Client: What are we starting from, and how does the binder sit?

The target is nitrogen fixation protein NifX from Campylobacterales: MNNFFKIKIIGNNIKGYAMKVAFATKDLENINDHFGWAKQFAIYEISKDGSSLVEVVKTAEDIEDENSKIESKIEALKGASIVYCEAIGSTAAAKVVQNRIHPMKVTEPTSIQSAISSLKNMLNGNPPPWIKRIVANEGGAL

The starting design is an 89-residue minibinder: GVEEGIKLVEEIKKIGSDIIKNVKDSDLVIRAMRFIFPELSKFKDALKKEGKEEYKRVIKAINNAYKTLSDGLMEMRKRDIEESNKQNQ

Consultant: It lies against the target with its second and third helices. The second runs from target Trp130 and Arg133 past Arg100 to the helix bearing Ala94, Val97 and Gln98. The third crosses the target strand at His102, Pro103 and Met104 and reaches Asn121 and Met122. All structures here are computed, and each outcome comes from comparing predictions, with nothing measured.

Client: Take F37Q+N88Q. Binder Phe37 rests against target Ala94, Val97 and Gln98, and binder Asn88 hydrogen-bonds to the backbone of target Asn121.

Consultant: Predicted affinity falls sharply. No reliable binding arrangement emerges, so the new contacts are unknown. Glutamine may suit the greasy patch by target Val97 poorly, but either replacement could be responsible.

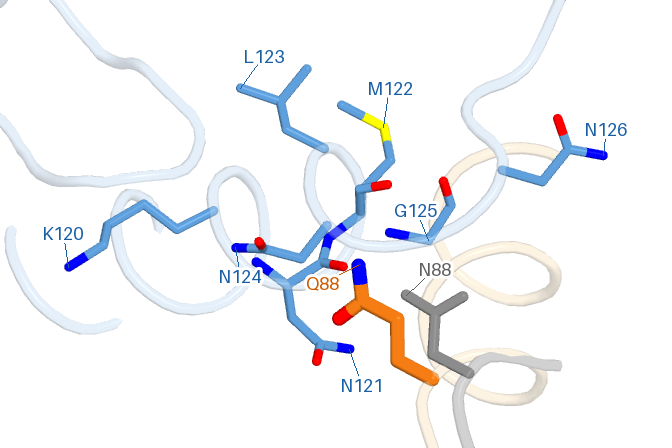
N88Q overlaid on the earlier pose near target Asn121 and Met122, with the old side chain gray, the new one orange and target residues blue. Throughout, dashed lines are the polar contacts of just the one model drawn; the text goes by what most predictions agree on, which may be fewer bonds.

Client: What about R31L+K44R? Binder Arg31 lies against target Arg133, which shares its charge, and Lys44 grazes target Thr91.

Consultant: This variant is predicted to be very damaging. The binder docks differently, with Leu31 on target His102 and Pro103 and Arg44 making no lasting contact. Leucine may draw the helix toward a competing hydrophobic spot.

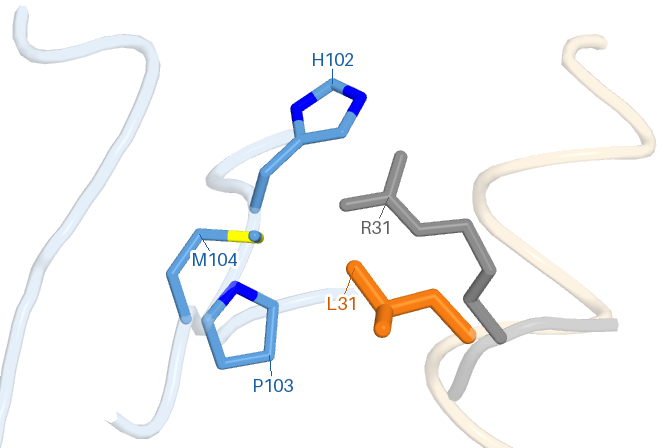
R31L beside target His102, Pro103 and Met104, with the old binder overlaid on the new pose.

Client: And R34K+R77Q? Binder Arg34 sits against target Arg100. Binder Arg77 touches target His102, Met104 and Trp130 and hydrogen-bonds to the Pro103 backbone.

Consultant: Predicted affinity increases, and this variant becomes the incumbent. Gln77 keeps all those contacts. Lys34 still faces target Arg100, and both it and binder Leu73 now meet target Val97. A neutral residue may sit more comfortably than arginine on the largely nonpolar strand, though the two effects cannot be separated.

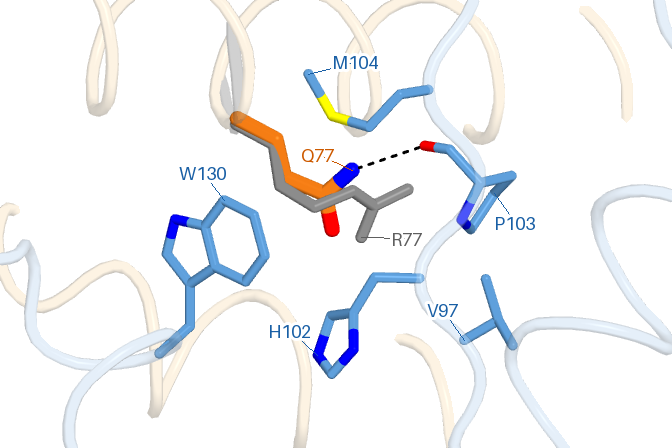
R77Q among target His102, Pro103, Met104 and Trp130.

Client: How does Q77M+K78S fare? Binder Gln77 holds that same strand site, and Lys78 hydrogen-bonds to target Thr107.

Consultant: Predicted affinity hardly moves, so the incumbent stays. Met77 lies against target His102, Pro103 and Trp130, Ser78 only brushes Met104 and Lys105, and binder Ile81 picks up target Met104. Both hydrogen bonds are gone, so nonpolar contact can apparently stand in for them.

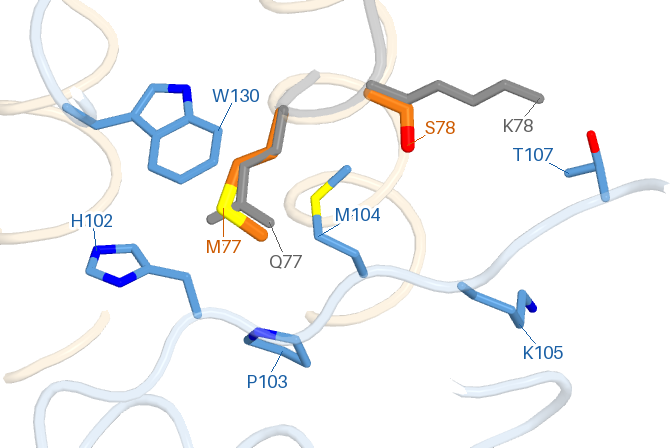
Q77M+K78S with target His102 through Lys105, Thr107 and Trp130.

Client: Consider I30N+L73W. Binder Ile30 nestles against target His102 and Trp130, and Leu73 against target Val97.

Consultant: There is a large decrease in predicted affinity. Asn30 scarcely reaches either ring, while Trp73 touches target Val97 and Pro103. Binder Gln77 gains a hydrogen bond to target His102, but binder Asp27 loses target Trp130 and Phe37 loses target Gln98. Lost hydrophobic cover, added bulk or both could explain it.

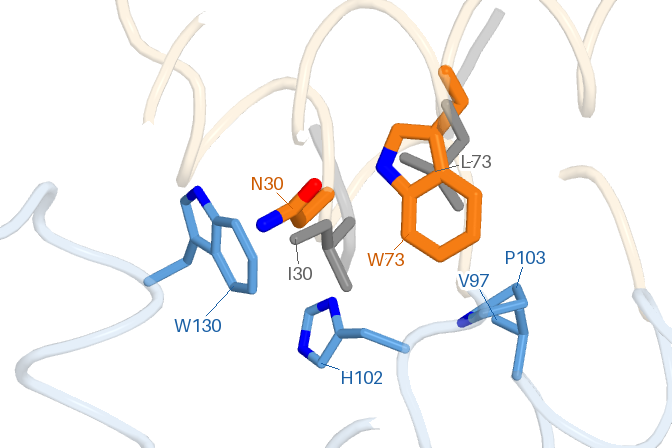
I30N+L73W near target Val97, His102, Pro103 and Trp130.

Client: What of S26A+L73Y? Binder Ser26 skims target Pro128, Pro129 and Trp130, and Leu73 has its Val97 contact.

Consultant: Predicted affinity falls steeply. Ala26 only grazes target Trp130, and Tyr73 stays on Val97. Binder Gln77 bonds to target His102 and Ile81 reaches target Met104, so the contacts offer no clear explanation. Position 73 may disfavor aromatic rings, but neither ring appears alone.

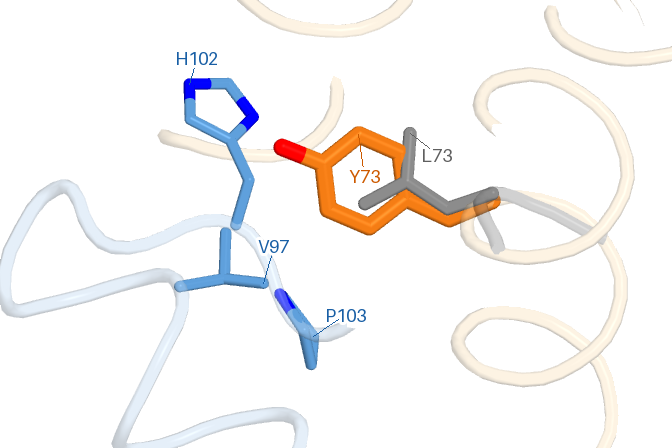
L73Y beside target Val97, His102 and Pro103.

Client: How about K34S+I81W? Binder Lys34 meets target Val97 and Arg100, and Ile81 sits on target Met122 and Trp130.

Consultant: The pair is predicted to be severely damaging. Ser34 makes only faint contact. Trp81 spreads across target Met104, Ser118, Leu119, Met122, Trp130 and Ile131 and hydrogen-bonds to Ser118. Despite some gains nearby, binder Asp27 and Asp80 lose their links to target Trp130, and Gln77 leaves target Met104. The large ring may crowd its neighbors out of place.

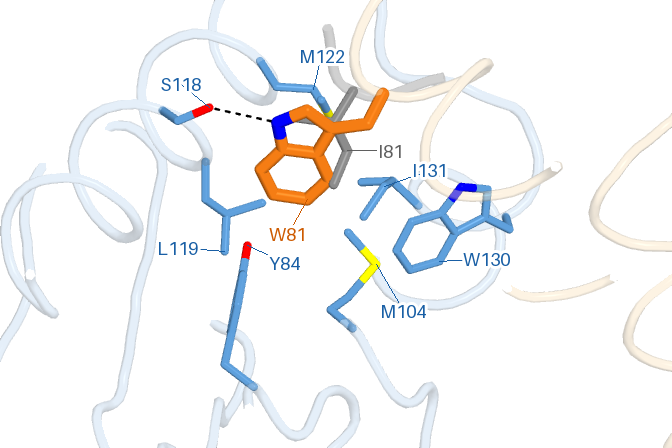
I81W among target Met104, Ser118, Leu119, Met122, Trp130 and Ile131.

Client: And R31M+Q89D? Binder Arg31 is near the positive target Arg133, and the terminal Gln89 just brushes target Asn121.

Consultant: Predicted affinity decreases greatly. Met31 lands on target His102, Pro103 and Met104, Asp89 has no stable partner, and binder Asp27 leaves target Trp130 and Arg133. As with leucine, a hydrophobic residue at 31 seems to pull the binder out of position.

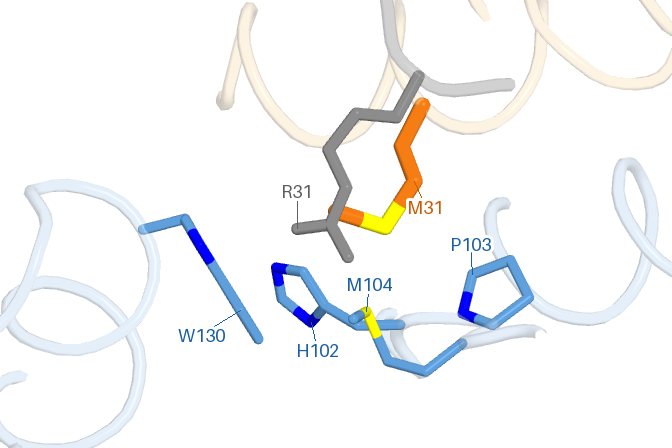
R31M by target His102, Pro103 and Met104, with the old binder superimposed on the new pose.

Client: What does K34E+P38A do? Binder Lys34 touches target Val97 and the like-charged Arg100, and Pro38 touches target Gln98.

Consultant: It is predicted to be advantageous and takes over as the incumbent. Glu34 keeps target Val97 and forms a salt bridge with Arg100, while Ala38 only skims Gln98. Turning repulsion into attraction is a plausible cause, and removing a proline may also steady the helix.

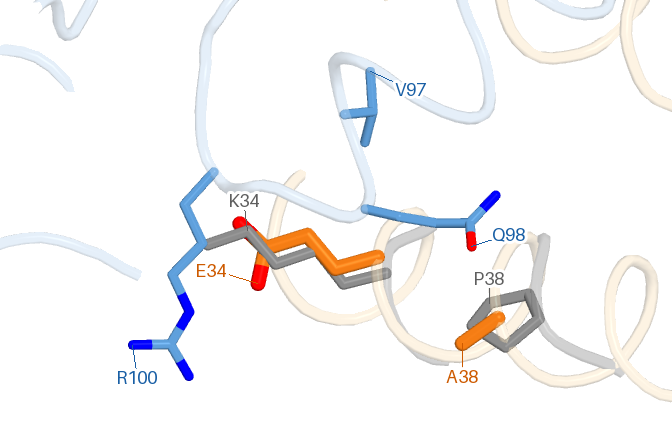
K34E+P38A facing target Val97, Gln98 and Arg100.

Client: Now F37M+D80I. Binder Phe37 covers target Ala94, Val97 and Gln98, with a backbone hydrogen bond to Gln98. Binder Asp80 touches target Pro128 and hydrogen-bonds to Trp130.

Consultant: Predicted affinity falls a long way. Met37 and Ile80 keep the same neighbors, but both hydrogen bonds disappear. Isoleucine cannot accept a bond from the ring NH of target Trp130, which may be part of the cost.

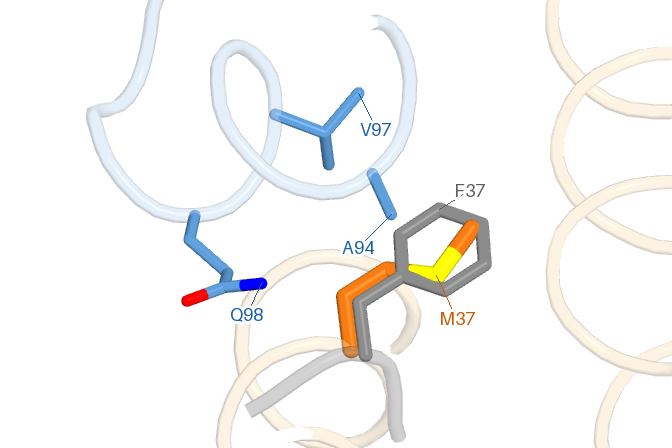
F37M against target Ala94, Val97 and Gln98.

Client: What happens with E34K+Q77R? Binder Glu34 touches target Val97 and pairs with Arg100, and Gln77 lies on target His102, Met104 and Trp130, bonded to the Pro103 backbone.

Consultant: A heavy decrease in predicted affinity follows, and the binder's placement becomes uncertain. Restoring both positive charges probably suits this surface poorly. The starting design docks with arginine at both positions, though, so charge is not a full explanation.

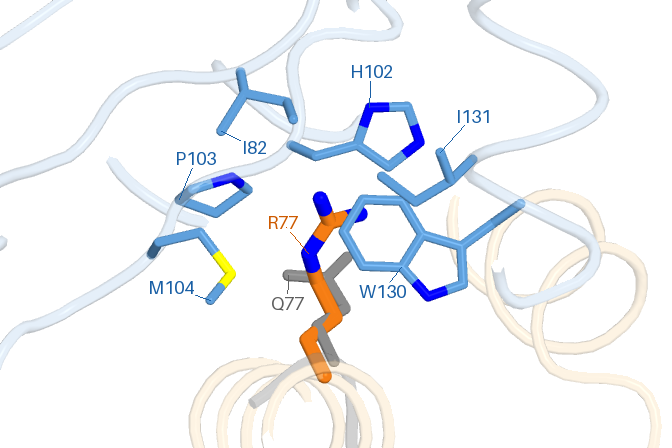
Q77R overlaid on the earlier pose near target His102, Pro103, Met104 and Trp130.

Client: And M33I+E34H? Binder Met33 grazes target Val97, and Glu34 has the salt bridge to target Arg100.

Consultant: This variant is predicted to be tolerated, without displacing the incumbent. Ile33 makes no steady contact. His34 lies against target Val97, Gln98 and Arg100 and hydrogen-bonds to the Gln98 backbone. The salt bridge thus seems replaceable by a mostly neutral residue with contacts of its own.

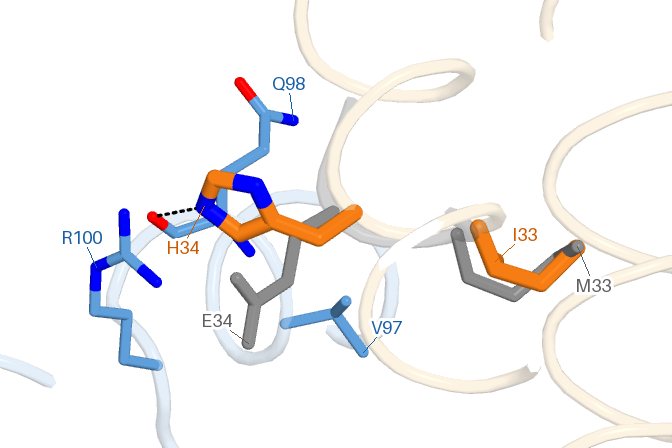
M33I+E34H near target Val97, Gln98 and Arg100.

Client: Take F37L+L73K. Binder Phe37 and Leu73 both rest on target Val97, with Phe37 also reaching Ala94 and Gln98.

Consultant: Predicted affinity falls markedly, and no dependable pose is found. Lysine would bring a charge to a hydrophobic contact, a likely penalty, although Leu37 may contribute.

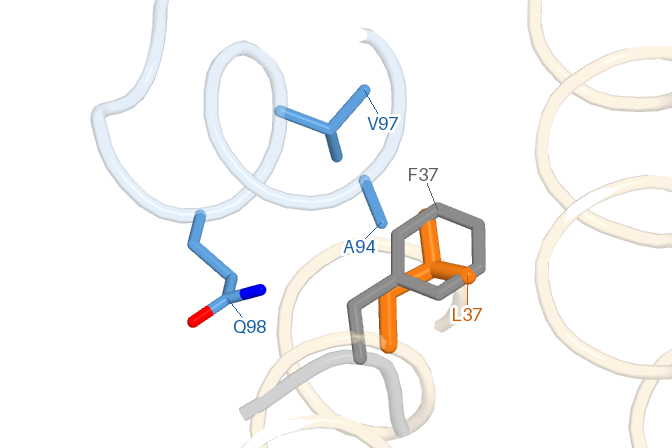
F37L superimposed on the earlier pose by target Ala94, Val97 and Gln98.

Client: What about L73I+D80N? Binder Leu73 contacts target Val97, while Asp80 sits by target Pro128 and bonds to Trp130.

Consultant: Conservative as they look, together they are predicted to be very damaging. The complex is too uncertain to read contacts from. Isoleucine branches closer to the backbone and asparagine is a weaker hydrogen-bond acceptor, so either site may be exacting.

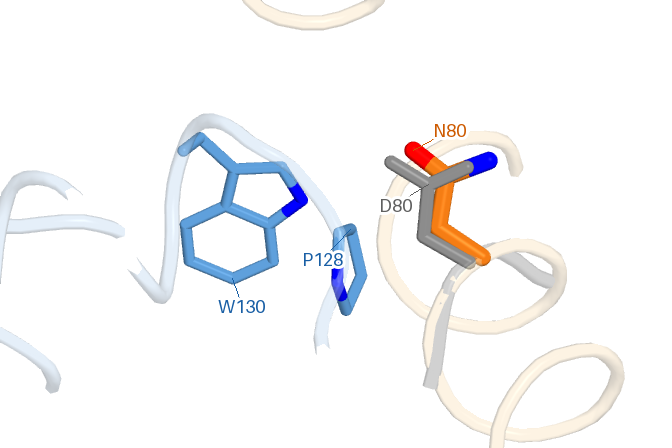
D80N beside target Pro128 and Trp130.

Client: How does S26Y+N63L come out? Binder Ser26 lightly touches target Pro128, Pro129 and Trp130, and Asn63 lightly touches target Ser90 and Thr91.

Consultant: Predicted affinity decreases sharply, with no trustworthy docking. Tyrosine may be too large for the space beside target Trp130, but such faint original contacts explain little.

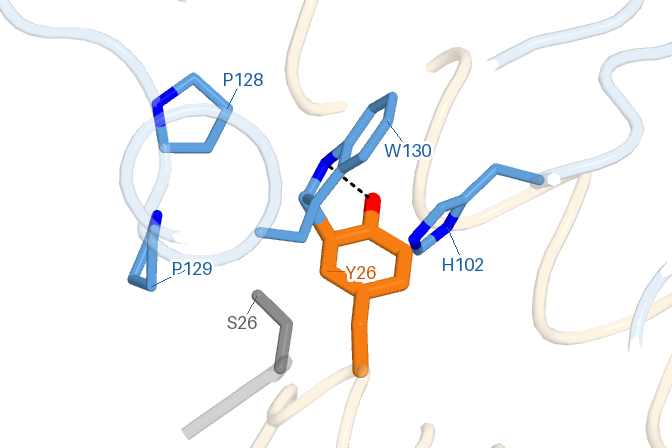
S26Y near target His102, Pro128, Pro129 and Trp130.

Client: And N63G+S84R? Binder Asn63 has that light contact with target Ser90 and Thr91, and binder Ser84 hydrogen-bonds to the backbone of target Asn126.

Consultant: Predicted affinity is essentially level, and the incumbent remains. Gly63 still grazes target Ser90. Arg84 bonds to the backbones of target Asn126 and Pro127 and leans on Pro128. That loop seems to accept a short or a long hydrogen-bond donor.

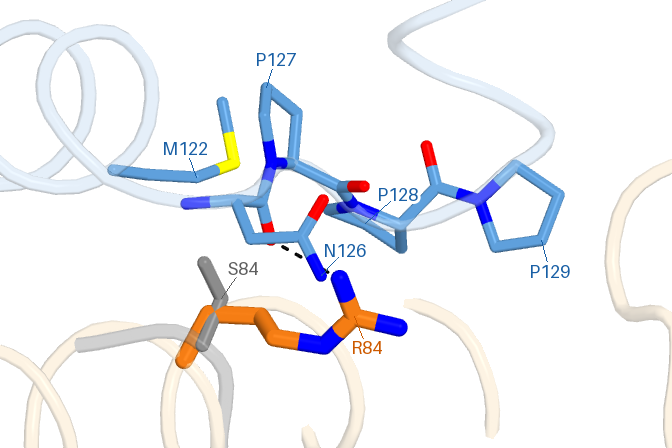
S84R along target Asn126, Pro127 and Pro128.

Client: Consider F37V+Y66E. Binder Phe37 spans target Ala94, Val97 and Gln98, and Tyr66 covers target Ser90, Thr91 and Ala94.

Consultant: Losing both rings is predicted to be tolerated, though the incumbent stays. Val37 keeps target Ala94 and Val97, and Glu66 keeps Ala94. Binder Arg31, Glu34 and Ala38 gain contacts with target Arg133, His102 and Gln98 respectively, while binder Asp27 and Ile30 lose some. The helix apparently resettles, so the earlier losses do not show that Phe37 is essential.

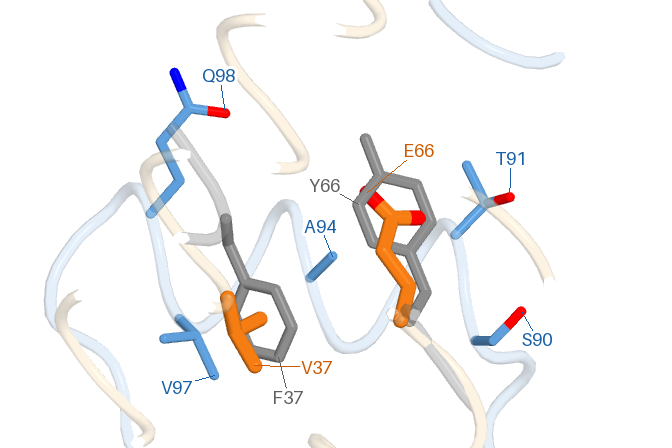
F37V+Y66E against target Ser90, Thr91, Ala94, Val97 and Gln98.

Client: What of Q77E+N85Y? Binder Gln77 occupies the strand site by target Pro103 and Trp130. Binder Asn85 hydrogen-bonds to target Ser118, Asn121 and the Met122 backbone.

Consultant: Predicted affinity falls drastically, and no convincing pose remains. Glutamate would put a charge on a largely nonpolar site, and tyrosine is unlikely to reproduce asparagine's compact hydrogen bonds. Either could be the cause.

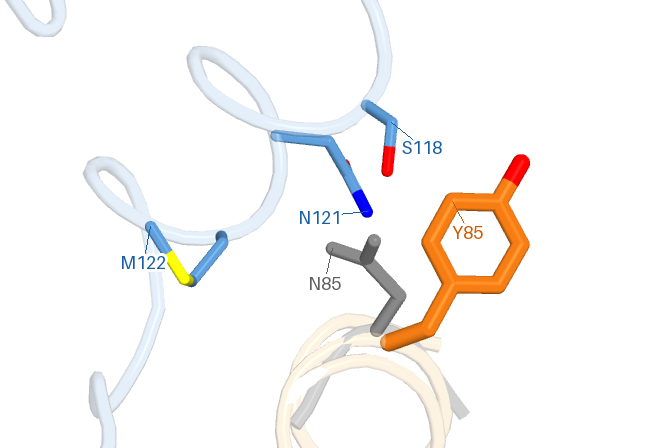
N85Y overlaid on the earlier pose near target Ser118, Asn121 and Met122.

Client: Which design comes out best overall?

Consultant: The incumbent carrying R34E+P38A+R77Q relative to the start. Its interface is confidently modelled and its predicted affinity is far higher than the starting design's.

Its sequence is: GVEEGIKLVEEIKKIGSDIIKNVKDSDLVIRAMEFIFAELSKFKDALKKEGKEEYKRVIKAINNAYKTLSDGLMEMQKRDIEESNKQNQ

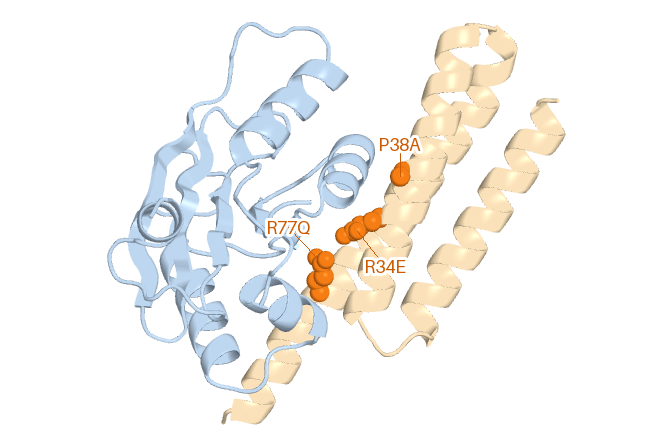
The whole final complex, with the target pale blue, the binder pale orange and the side chains that differ from the start as orange spheres.

Client: So what does this target want from a binder?

Consultant: The predictions favor moderately sized hydrophobic side chains at the center: binder Ile30 and Ile81 around target Trp130, Leu73 on target Val97, and Met74 on target Ile88 and Pro103. Phenylalanine suits binder position 37, though valine is tolerated alongside Glu66. They also favor glutamate or histidine at 34, facing target Arg100, with alanine at 38, and a neutral glutamine or methionine at 77.

Among the binder's polar contacts, they favor keeping Asp80 bonded to target Trp130, Asn85 by target Ser118 and Asn121, and a donor at 84 for the target loop. Binder positions 33, 63 and 78 look more forgiving.

The things to avoid are hydrophobic residues at 31, large rings at 26, 73, 81 and 85, lysine at 73, a charge at 77 and a positive charge at 34. Replacements always come in pairs here, so each of these preferences remains an inference.